Client: The target is a response regulator receiver from Saccharophagus degradans, possibly a single domain of the protein. Its sequence is: MSVDKRFVVLIVDDDADDVFLARAAAQQAGIPVELISVENGDELYGFLNQKGRYAGVRRPDLILLDLNMPVIDGRQVLQELKQPDGEFRSIPIVVHTTSGSPDDVKFCYEAGANSYLVKSADFNQLKSAMDNLLKYWFVTVYHP

My starting binder is a nanobody: EVQLVESGGGLVQAGGSLRLSCVASGIDYDLYSMAWYRQPPGNERDWVATIQGGSTAYADSVKGRFTVSRDNAKNTLYLQMNSLEPEDTATYYCWDYAREIWGQGTLVTVSS

Predicted starting complex, target first:
Amino acid sequence: MSVDKRFVVLIVDDDADDVFLARAAAQQAGIPVELISVENGDELYGFLNQKGRYAGVRRPDLILLDLNMPVIDGRQVLQELKQPDGEFRSIPIVVHTTSGSPDDVKFCYEAGANSYLVKSADFNQLKSAMDNLLKYWFVTVYHP
Amino acid sequence: EVQLVESGGGLVQAGGSLRLSCVASGIDYDLYSMAWYRQPPGNERDWVATIQGGSTAYADSVKGRFTVSRDNAKNTLYLQMNSLEPEDTATYYCWDYAREIWGQGTLVTVSS
Repeated sequence: MSVDKRFVVLIVDDDADDVFLARAAAQQAGIPVELISVENGDELYGFLNQKGRYAGVRRPDLILLDLNMPVIDGRQVLQELKQPDGEFRSIPIVVHTTSGSPDDVKFCYEAGANSYLVKSADFNQLKSAMDNLLKYWFVTVYHP
Repeated sequence: EVQLVESGGGLVQAGGSLRLSCVASGIDYDLYSMAWYRQPPGNERDWVATIQGGSTAYADSVKGRFTVSRDNAKNTLYLQMNSLEPEDTATYYCWDYAREIWGQGTLVTVSS
């Protein structure tokens, strides 16, 4: 049994300002977590497969996934990670994106997203959402 | 501003030992997911060791000889290097996975 109880959250998002705000919000949350970010598909799969600079870093306990990235569409990432019999399908994925489109919400849940969160422009709302998300996944429910 | 500063490098004979330090400065720092890398002269930066919480991992070339550890009270990451070989000659860097920052590096030269 590991004495290390800190959960690892992987943020998949190419917007450095959004990553900075998410870190700031998570640091003020009541649940200590380790946030690591990647900004493209090469980094994401390098992290998940423990390749290169990600050697020795264990898989994340939760992925916070943006849909709108220039190089690779987060919708495609979601489908790939949640493929039947896929190696990574058991990792909870929370979509965190600017899109409030009902089509995007429906698509993501059908593709296997565990929840869908629309990004807030208000930092206090972001902080509250992050605190709720972390408490839900790491305190309230059994984590897979 | 957040900075990582390595120290402890120097000239050592083959078979010798060195202990490198990487001190986080400028803020209240948590060194939960950290790594050591090294860049031999004229070569690319290679992964050496990772510490994440209580877990460690090592490159095959250093297993059994190097030990990564952390002292959270001092915000300091360590690399104990034993049985040094000339091939260990490199500039050693610490890396913070969460903040995505590098230290400035410390030079280790192992003479034959």

Where does it sit?

Consultant: It covers a target strand running from Glu34 to Val38, the loop from Gly52 to Arg58, and Asp4 and Arg6 near the N terminus. Numbering is sequential along each chain, with no antibody scheme. However plausible they seem, all structures and binding effects here are computed, not measured.

Client: All edits are to the binder, and the start is our running best. Does p.Tyr97Arg, in CDR3, reduce binding to the target?

Consultant: Yes, it greatly reduces predicted binding. Tyr97 lies against target Ile36, Arg53, Tyr54 and Val57 and hydrogen-bonds to that loop's backbone. The mutant cannot be placed reliably, perhaps because a positive charge suits neither the hydrophobic patch nor target Arg53.

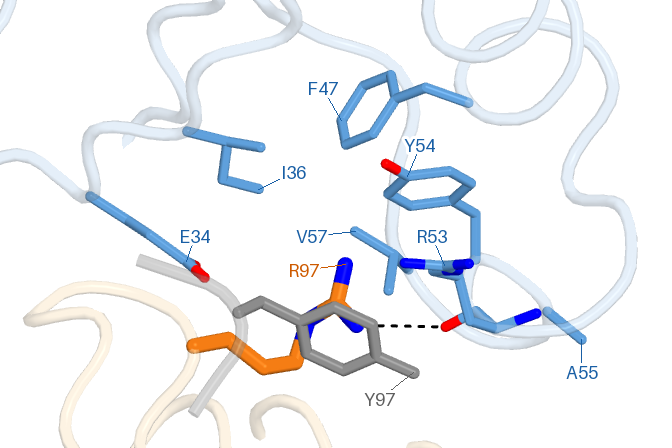
Close-up of p.Tyr97Arg, old side chain gray and new orange, with target residues including Ile36, Arg53 and Tyr54 in blue. These views use one predicted model apiece and draw its polar contacts as dashes; some don't hold up in repeat predictions, and the text doesn't count them.

Client: Tell me what p.Tyr32Arg, in CDR1, does to affinity.

Consultant: It lowers predicted affinity sharply. Tyr32 rests against target Asp4, Arg6 and Glu34 and hydrogen-bonds to the Arg6 backbone. Arginine yields no dependable complex, which suggests that the nearby acids cannot compensate for losing the ring.

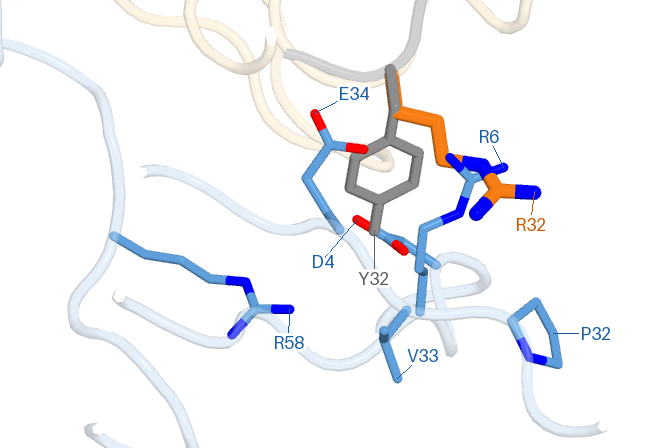
The p.Tyr32Arg mutant overlaid on the earlier pose, near target Asp4, Arg6 and Glu34.

Client: I need a binder at least as good as the running best. Does the mutant with p.Ser33Gly, p.Gly53Tyr and p.Tyr97Trp, one edit per CDR, clear that bar?

Consultant: No, it is predicted to fall far short. Glycine cannot make Ser33's side-chain hydrogen bond to target Glu34, while the other edits add bulk near target Asp4 and the hydrophobic patch. With three edits and no trustworthy structure, the cause stays open.

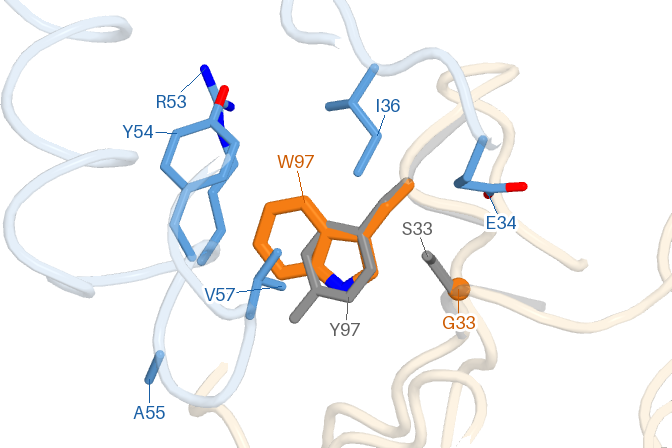
Edits p.Tyr97Trp and p.Ser33Gly overlaid on the earlier pose, with target Glu34, Ile36 and Tyr54.

Client: What happens to binding with p.Tyr32Phe, p.Gly54Asp in CDR2 and p.Arg99Leu in CDR3?

Consultant: Binding probably improves, and this mutant becomes the running best. Phe32 still meets target Arg6 and Glu34, without the hydrogen bond. Asp54 touches target Asp4 despite their like charges, and Leu99 has no lasting contact where arginine grazed target Arg23. Binder Asp30 loses its salt bridge to target Arg6, and binder Asp96 nears the like-charged target Glu34. These contacts do not explain the gain.

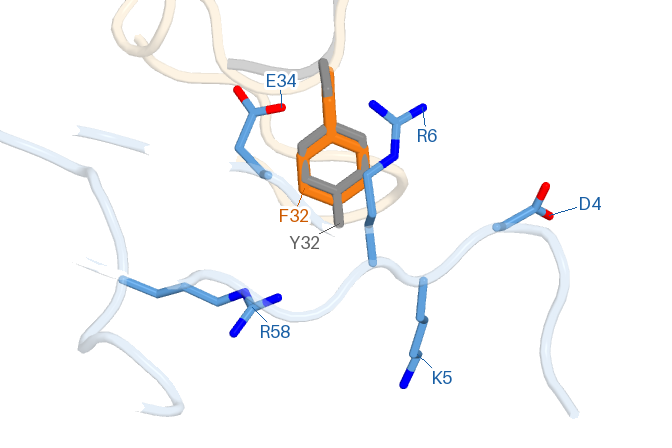
Edit p.Tyr32Phe beside target Asp4, Arg6 and Glu34.

Client: Predict the direction in which p.Gly53Lys and p.Asp54Tyr, with p.Ala98Gly in CDR3, shift affinity.

Consultant: Downward; affinity likely drops a long way. Binder positions 53 and 54 lie by target Asp4, and Ala98 brushes target Arg23 and the strand. The mutant's placement is uncertain; extra bulk in CDR2 or a floppier CDR3 could be responsible.

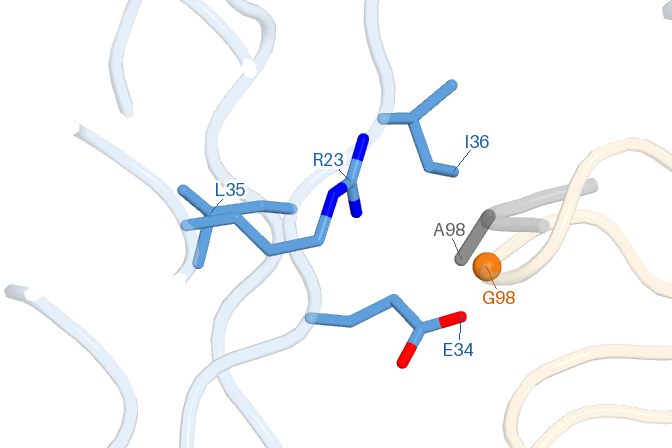
Edit p.Ala98Gly overlaid on the earlier pose, near target Arg23, Leu35 and Ile36.

Client: I'm thinking about p.Ser33Asn. Worth it?

Consultant: Probably not; binding is predicted to fall steeply. Ser33 sits against target Glu34 and hydrogen-bonds to it. Asparagine can also donate a hydrogen bond, yet gives no convincing complex, so space may be tight here.

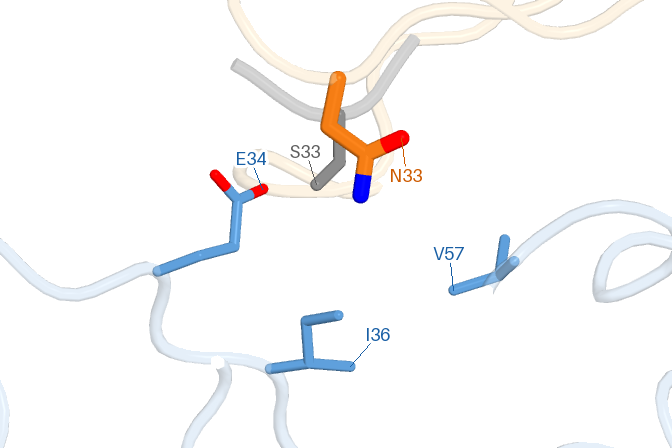
Edit p.Ser33Asn with target Glu34, Ile36 and Val57.

Client: Does p.Ser33Lys reduce binding?

Consultant: Yes, a large reduction is predicted. Lysine could in principle replace serine's hydrogen bond with a salt bridge to target Glu34, but no reliable arrangement emerges. Small size seems to matter more than complementary charge.

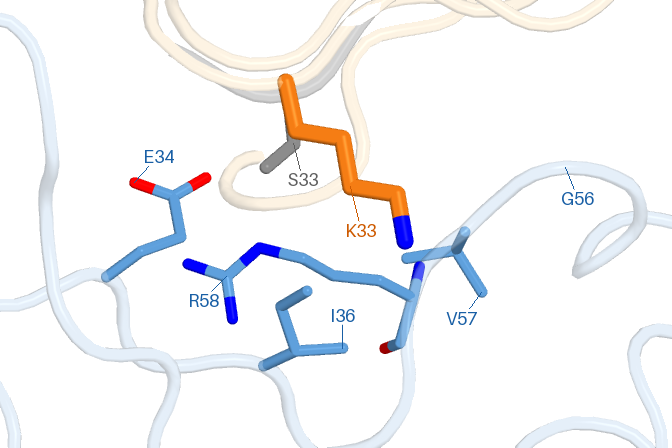
The p.Ser33Lys mutant overlaid on the earlier pose, near target Glu34, Val57 and Arg58.

Client: Tell me what p.Phe32Leu does to affinity.

Consultant: It lowers computed affinity greatly. Phe32 leans on target Arg6 and Glu34, whereas the leucine mutant has no well-defined fit. Hydrophobicity alone appears insufficient; a flat ring may lie better along those side chains.

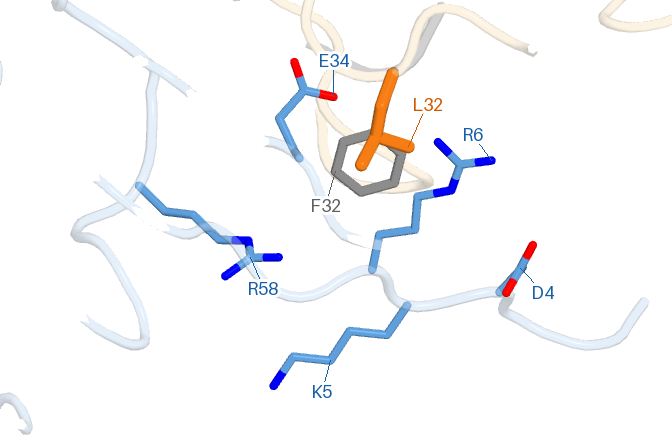
Edit p.Phe32Leu beside target Arg6 and Glu34.

Client: Does the p.Phe32Glu mutant at least match the running best?

Consultant: No, it is expected to fall well short. The ring's contacts with target Arg6 and Glu34 give way to an unresolved interface. Glutamate might pair with that arginine, but it also brings negative charge toward target Asp4 and Glu34.

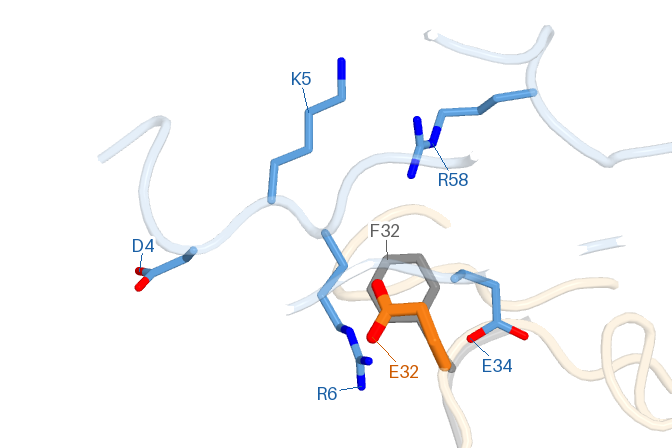
Edit p.Phe32Glu among target Asp4, Arg6 and Glu34.

Client: What happens when the binder carries p.Tyr29Trp, in CDR1, and p.Tyr97Phe?

Consultant: Binding probably deteriorates. Tyr29 only grazes target Gln27, and tryptophan finds no stable partner. Phe97 keeps target Ile36, Arg53 and Tyr54 but loses Val57. Binder Asp30 regains its bridge to target Arg6 while approaching the like-charged Glu34. Thinner coverage of the patch may matter, though neither edit is isolated.

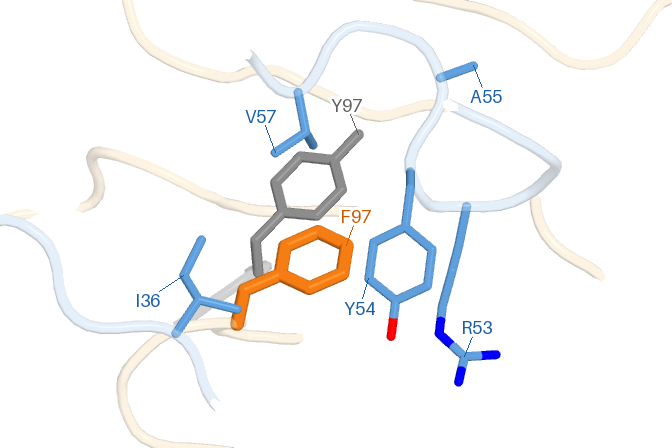
Edit p.Tyr97Phe with target Ile36, Tyr54 and Val57.

Client: Predict which way p.Tyr29Phe, p.Phe32Asn and p.Ala98Leu shift affinity.

Consultant: Downward; a large drop is likely. The ring against target Arg6 and Glu34 is gone, and leucine adds bulk where Ala98 skims the target strand. No clear binding mode results. Ring loss fits the earlier mutants, but the other two edits may contribute.

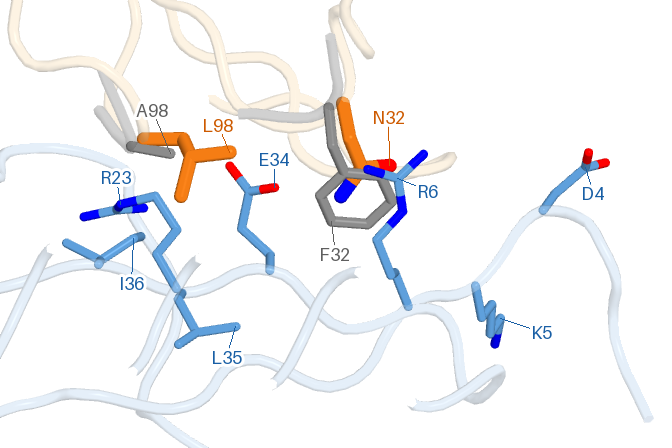
Edits p.Phe32Asn and p.Ala98Leu overlaid on the earlier pose, with target Arg6, Arg23 and Glu34.

Client: I'm considering p.Glu100Lys, in CDR3. Worth it?

Consultant: Probably, yes. A gain in binding is predicted, making this the running best. Glu100 hydrogen-bonds to target Ser37; lysine bonds to that residue's backbone and adds a salt bridge to target Glu43, on a helix. A positive charge plausibly suits this acidic corner. The bridge from binder Asp30 to target Arg6 also returns, while binder Phe32 and framework Tyr37 pick up target Asp4 and Gly52, respectively.

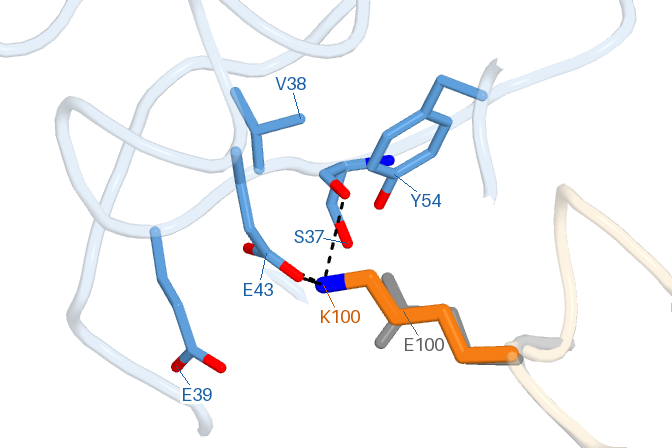
Edit p.Glu100Lys near target Ser37, Glu39 and Glu43.

Client: Do p.Asp30Ala in CDR1, p.Tyr97Phe and p.Ala98Leu together reduce binding?

Consultant: Yes, severely, according to the prediction. Alanine removes a like-charge pairing with target Asp4 but also the bridge to Arg6. Phenylalanine lacks the hydroxyl of Tyr97, which now hydrogen-bonds to the target Ala55 backbone, and Leu98 may crowd the strand. The complex is too uncertain to apportion blame.

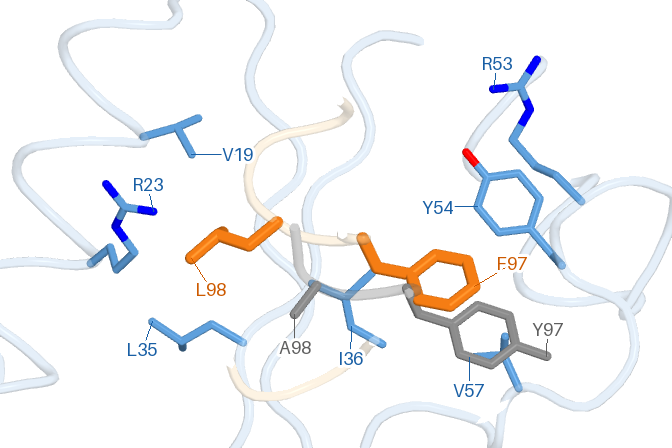
Edits p.Tyr97Phe and p.Ala98Leu with target Arg23, Ile36 and Tyr54.

Client: Tell me what p.Phe32Asp with p.Tyr97Phe does to affinity.

Consultant: It lowers modelled affinity drastically. An acid replaces the ring lying on target Asp4, Arg6 and Glu34, and Tyr97's bond to target Ala55 is presumably lost. Without a credible structure, charge repulsion and ring loss remain inferences.

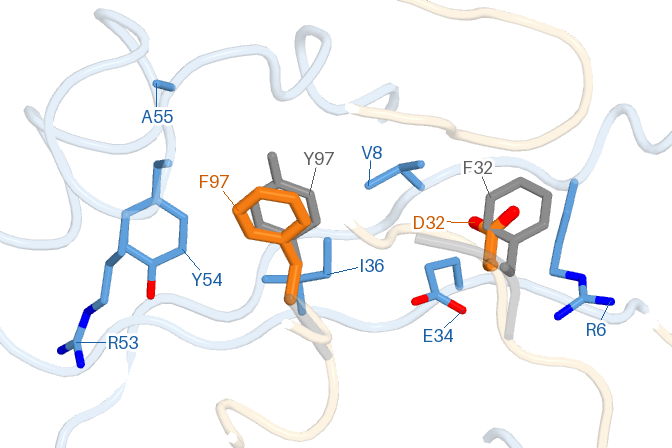
Edits p.Tyr97Phe and p.Phe32Asp overlaid on the earlier pose, with target Arg6, Glu34 and Tyr54.

Client: I still need at least the running best. Does p.Asp54Gly with p.Tyr97Val clear that bar?

Consultant: Yes, it is predicted to surpass it, and both edits carry forward. Val97 keeps tyrosine's contacts with target Ile36, Tyr54 and Val57 without the bond to Ala55, so a compact hydrophobic side chain may fit better. Gly54 merely brushes target Asp4, where aspartate bonded to its backbone and touched target Val3. The gain comes despite binder Tyr37 losing a hydrogen bond to target Ala55 and binder Lys100 nearing target Arg53.

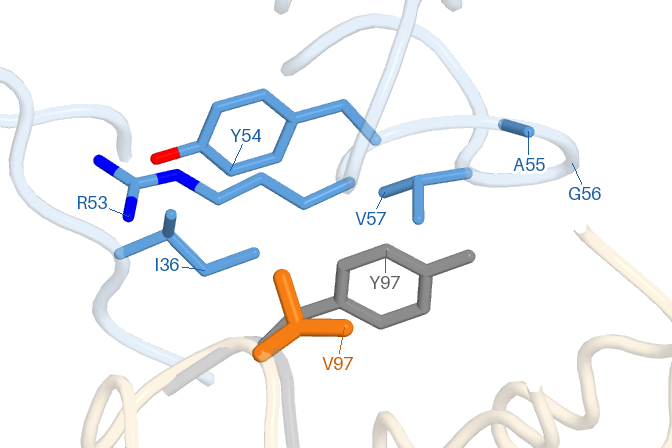
Edit p.Tyr97Val against target Ile36, Tyr54 and Val57.

Client: What happens to binding with p.Gly54Asp alone?

Consultant: Binding probably stays level, so the running best keeps glycine. A faint contact with target Asp4 becomes a like-charge approach, at no evident cost. That points to Val97 as the source of the preceding gain.

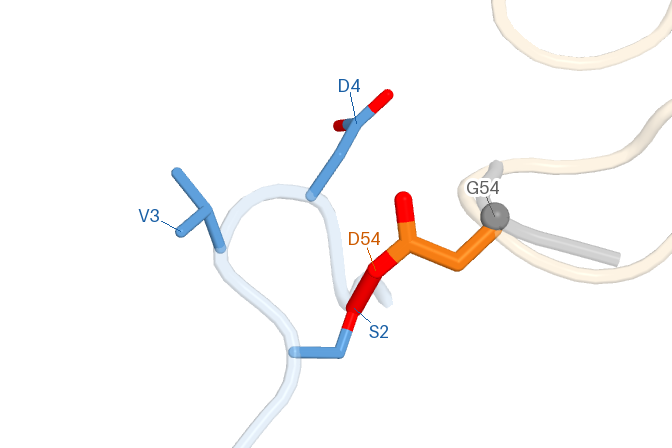
Edit p.Gly54Asp near target Ser2, Val3 and Asp4.

Client: Predict the direction in which p.Ala57Asn, in CDR2, shifts affinity.

Consultant: Neither direction; affinity is likely about unchanged, and the edit is not kept. Alanine scarcely reaches target Gly56, while asparagine rests on it and hydrogen-bonds to its backbone. The new bond may only repay the cost of shedding water.

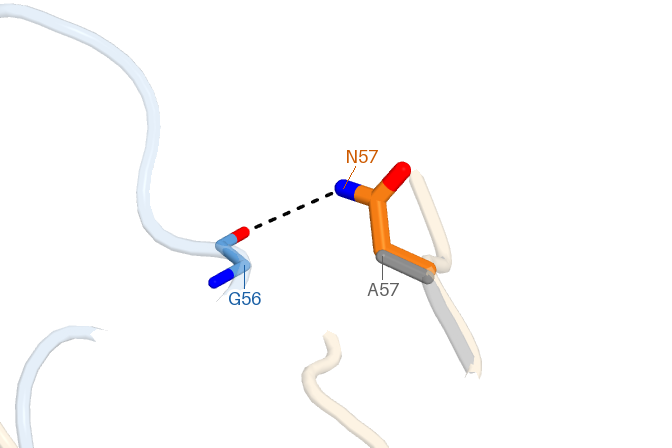
Edit p.Ala57Asn beside target Gly56.

Client: How about p.Trp95Gln, in CDR3? Worth it?

Consultant: Probably not; binding is predicted to fall. Glutamine keeps tryptophan's hydrogen bond to the target Arg53 backbone but loses the packing against that residue. Binder Val97 also loses target Ile36, although Lys100 no longer sits close to target Arg53. The broad ring appears to supply support that the bond alone cannot.

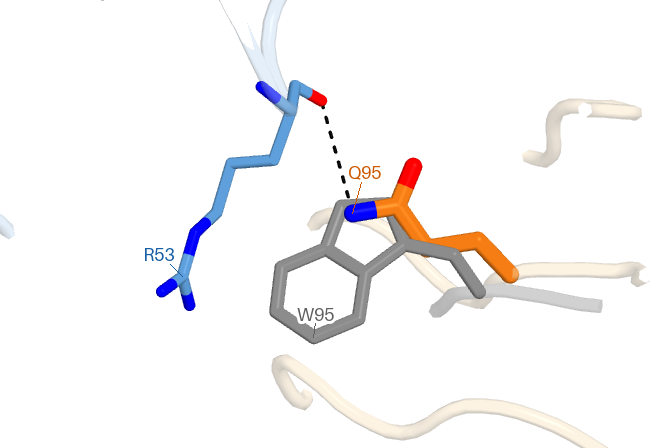
Edit p.Trp95Gln beside target Arg53.

Client: Which design is best overall?

Consultant: The one carrying p.Tyr32Phe, p.Tyr97Val, p.Arg99Leu and p.Glu100Lys, predicted to bind far better than the start: EVQLVESGGGLVQAGGSLRLSCVASGIDYDLFSMAWYRQPPGNERDWVATIQGGSTAYADSVKGRFTVSRDNAKNTLYLQMNSLEPEDTATYYCWDVALKIWGQGTLVTVSS

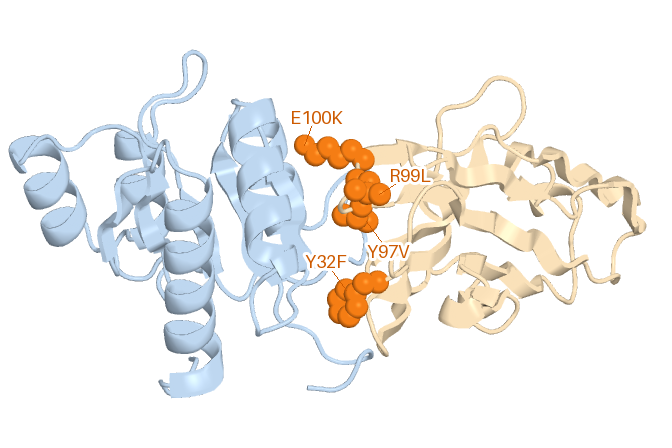
The whole final complex, target pale blue and binder pale orange, with side chains that differ from the start as orange spheres.

Client: So what does this target want from a binder?

Consultant: In CDR1, the predictions favor an aromatic ring at 32 against target Arg6 and Glu34, and a small serine at 33 bonding to that glutamate. In CDR3, they favor tryptophan at 95 on target Arg53, compact valine at 97 on target Ile36, Tyr54 and Val57, and lysine at 100 reaching target Glu43.

Binder Tyr37, Trp47, Thr50 and Gln52 hold the target's Gly52 to Arg58 loop, Ala98 bonds through its backbone to target Arg23, and Asp30 and Arg70 bridge to target Arg6 and Asp4, though none is edited alone. Binder positions 54 and 57 look tolerant of the single edits tried. The predictions argue against removing the rings at 32 or 95, enlarging 33 or putting arginine at 97, and against assuming that a nearby opposite charge or an extra hydrogen bond will help.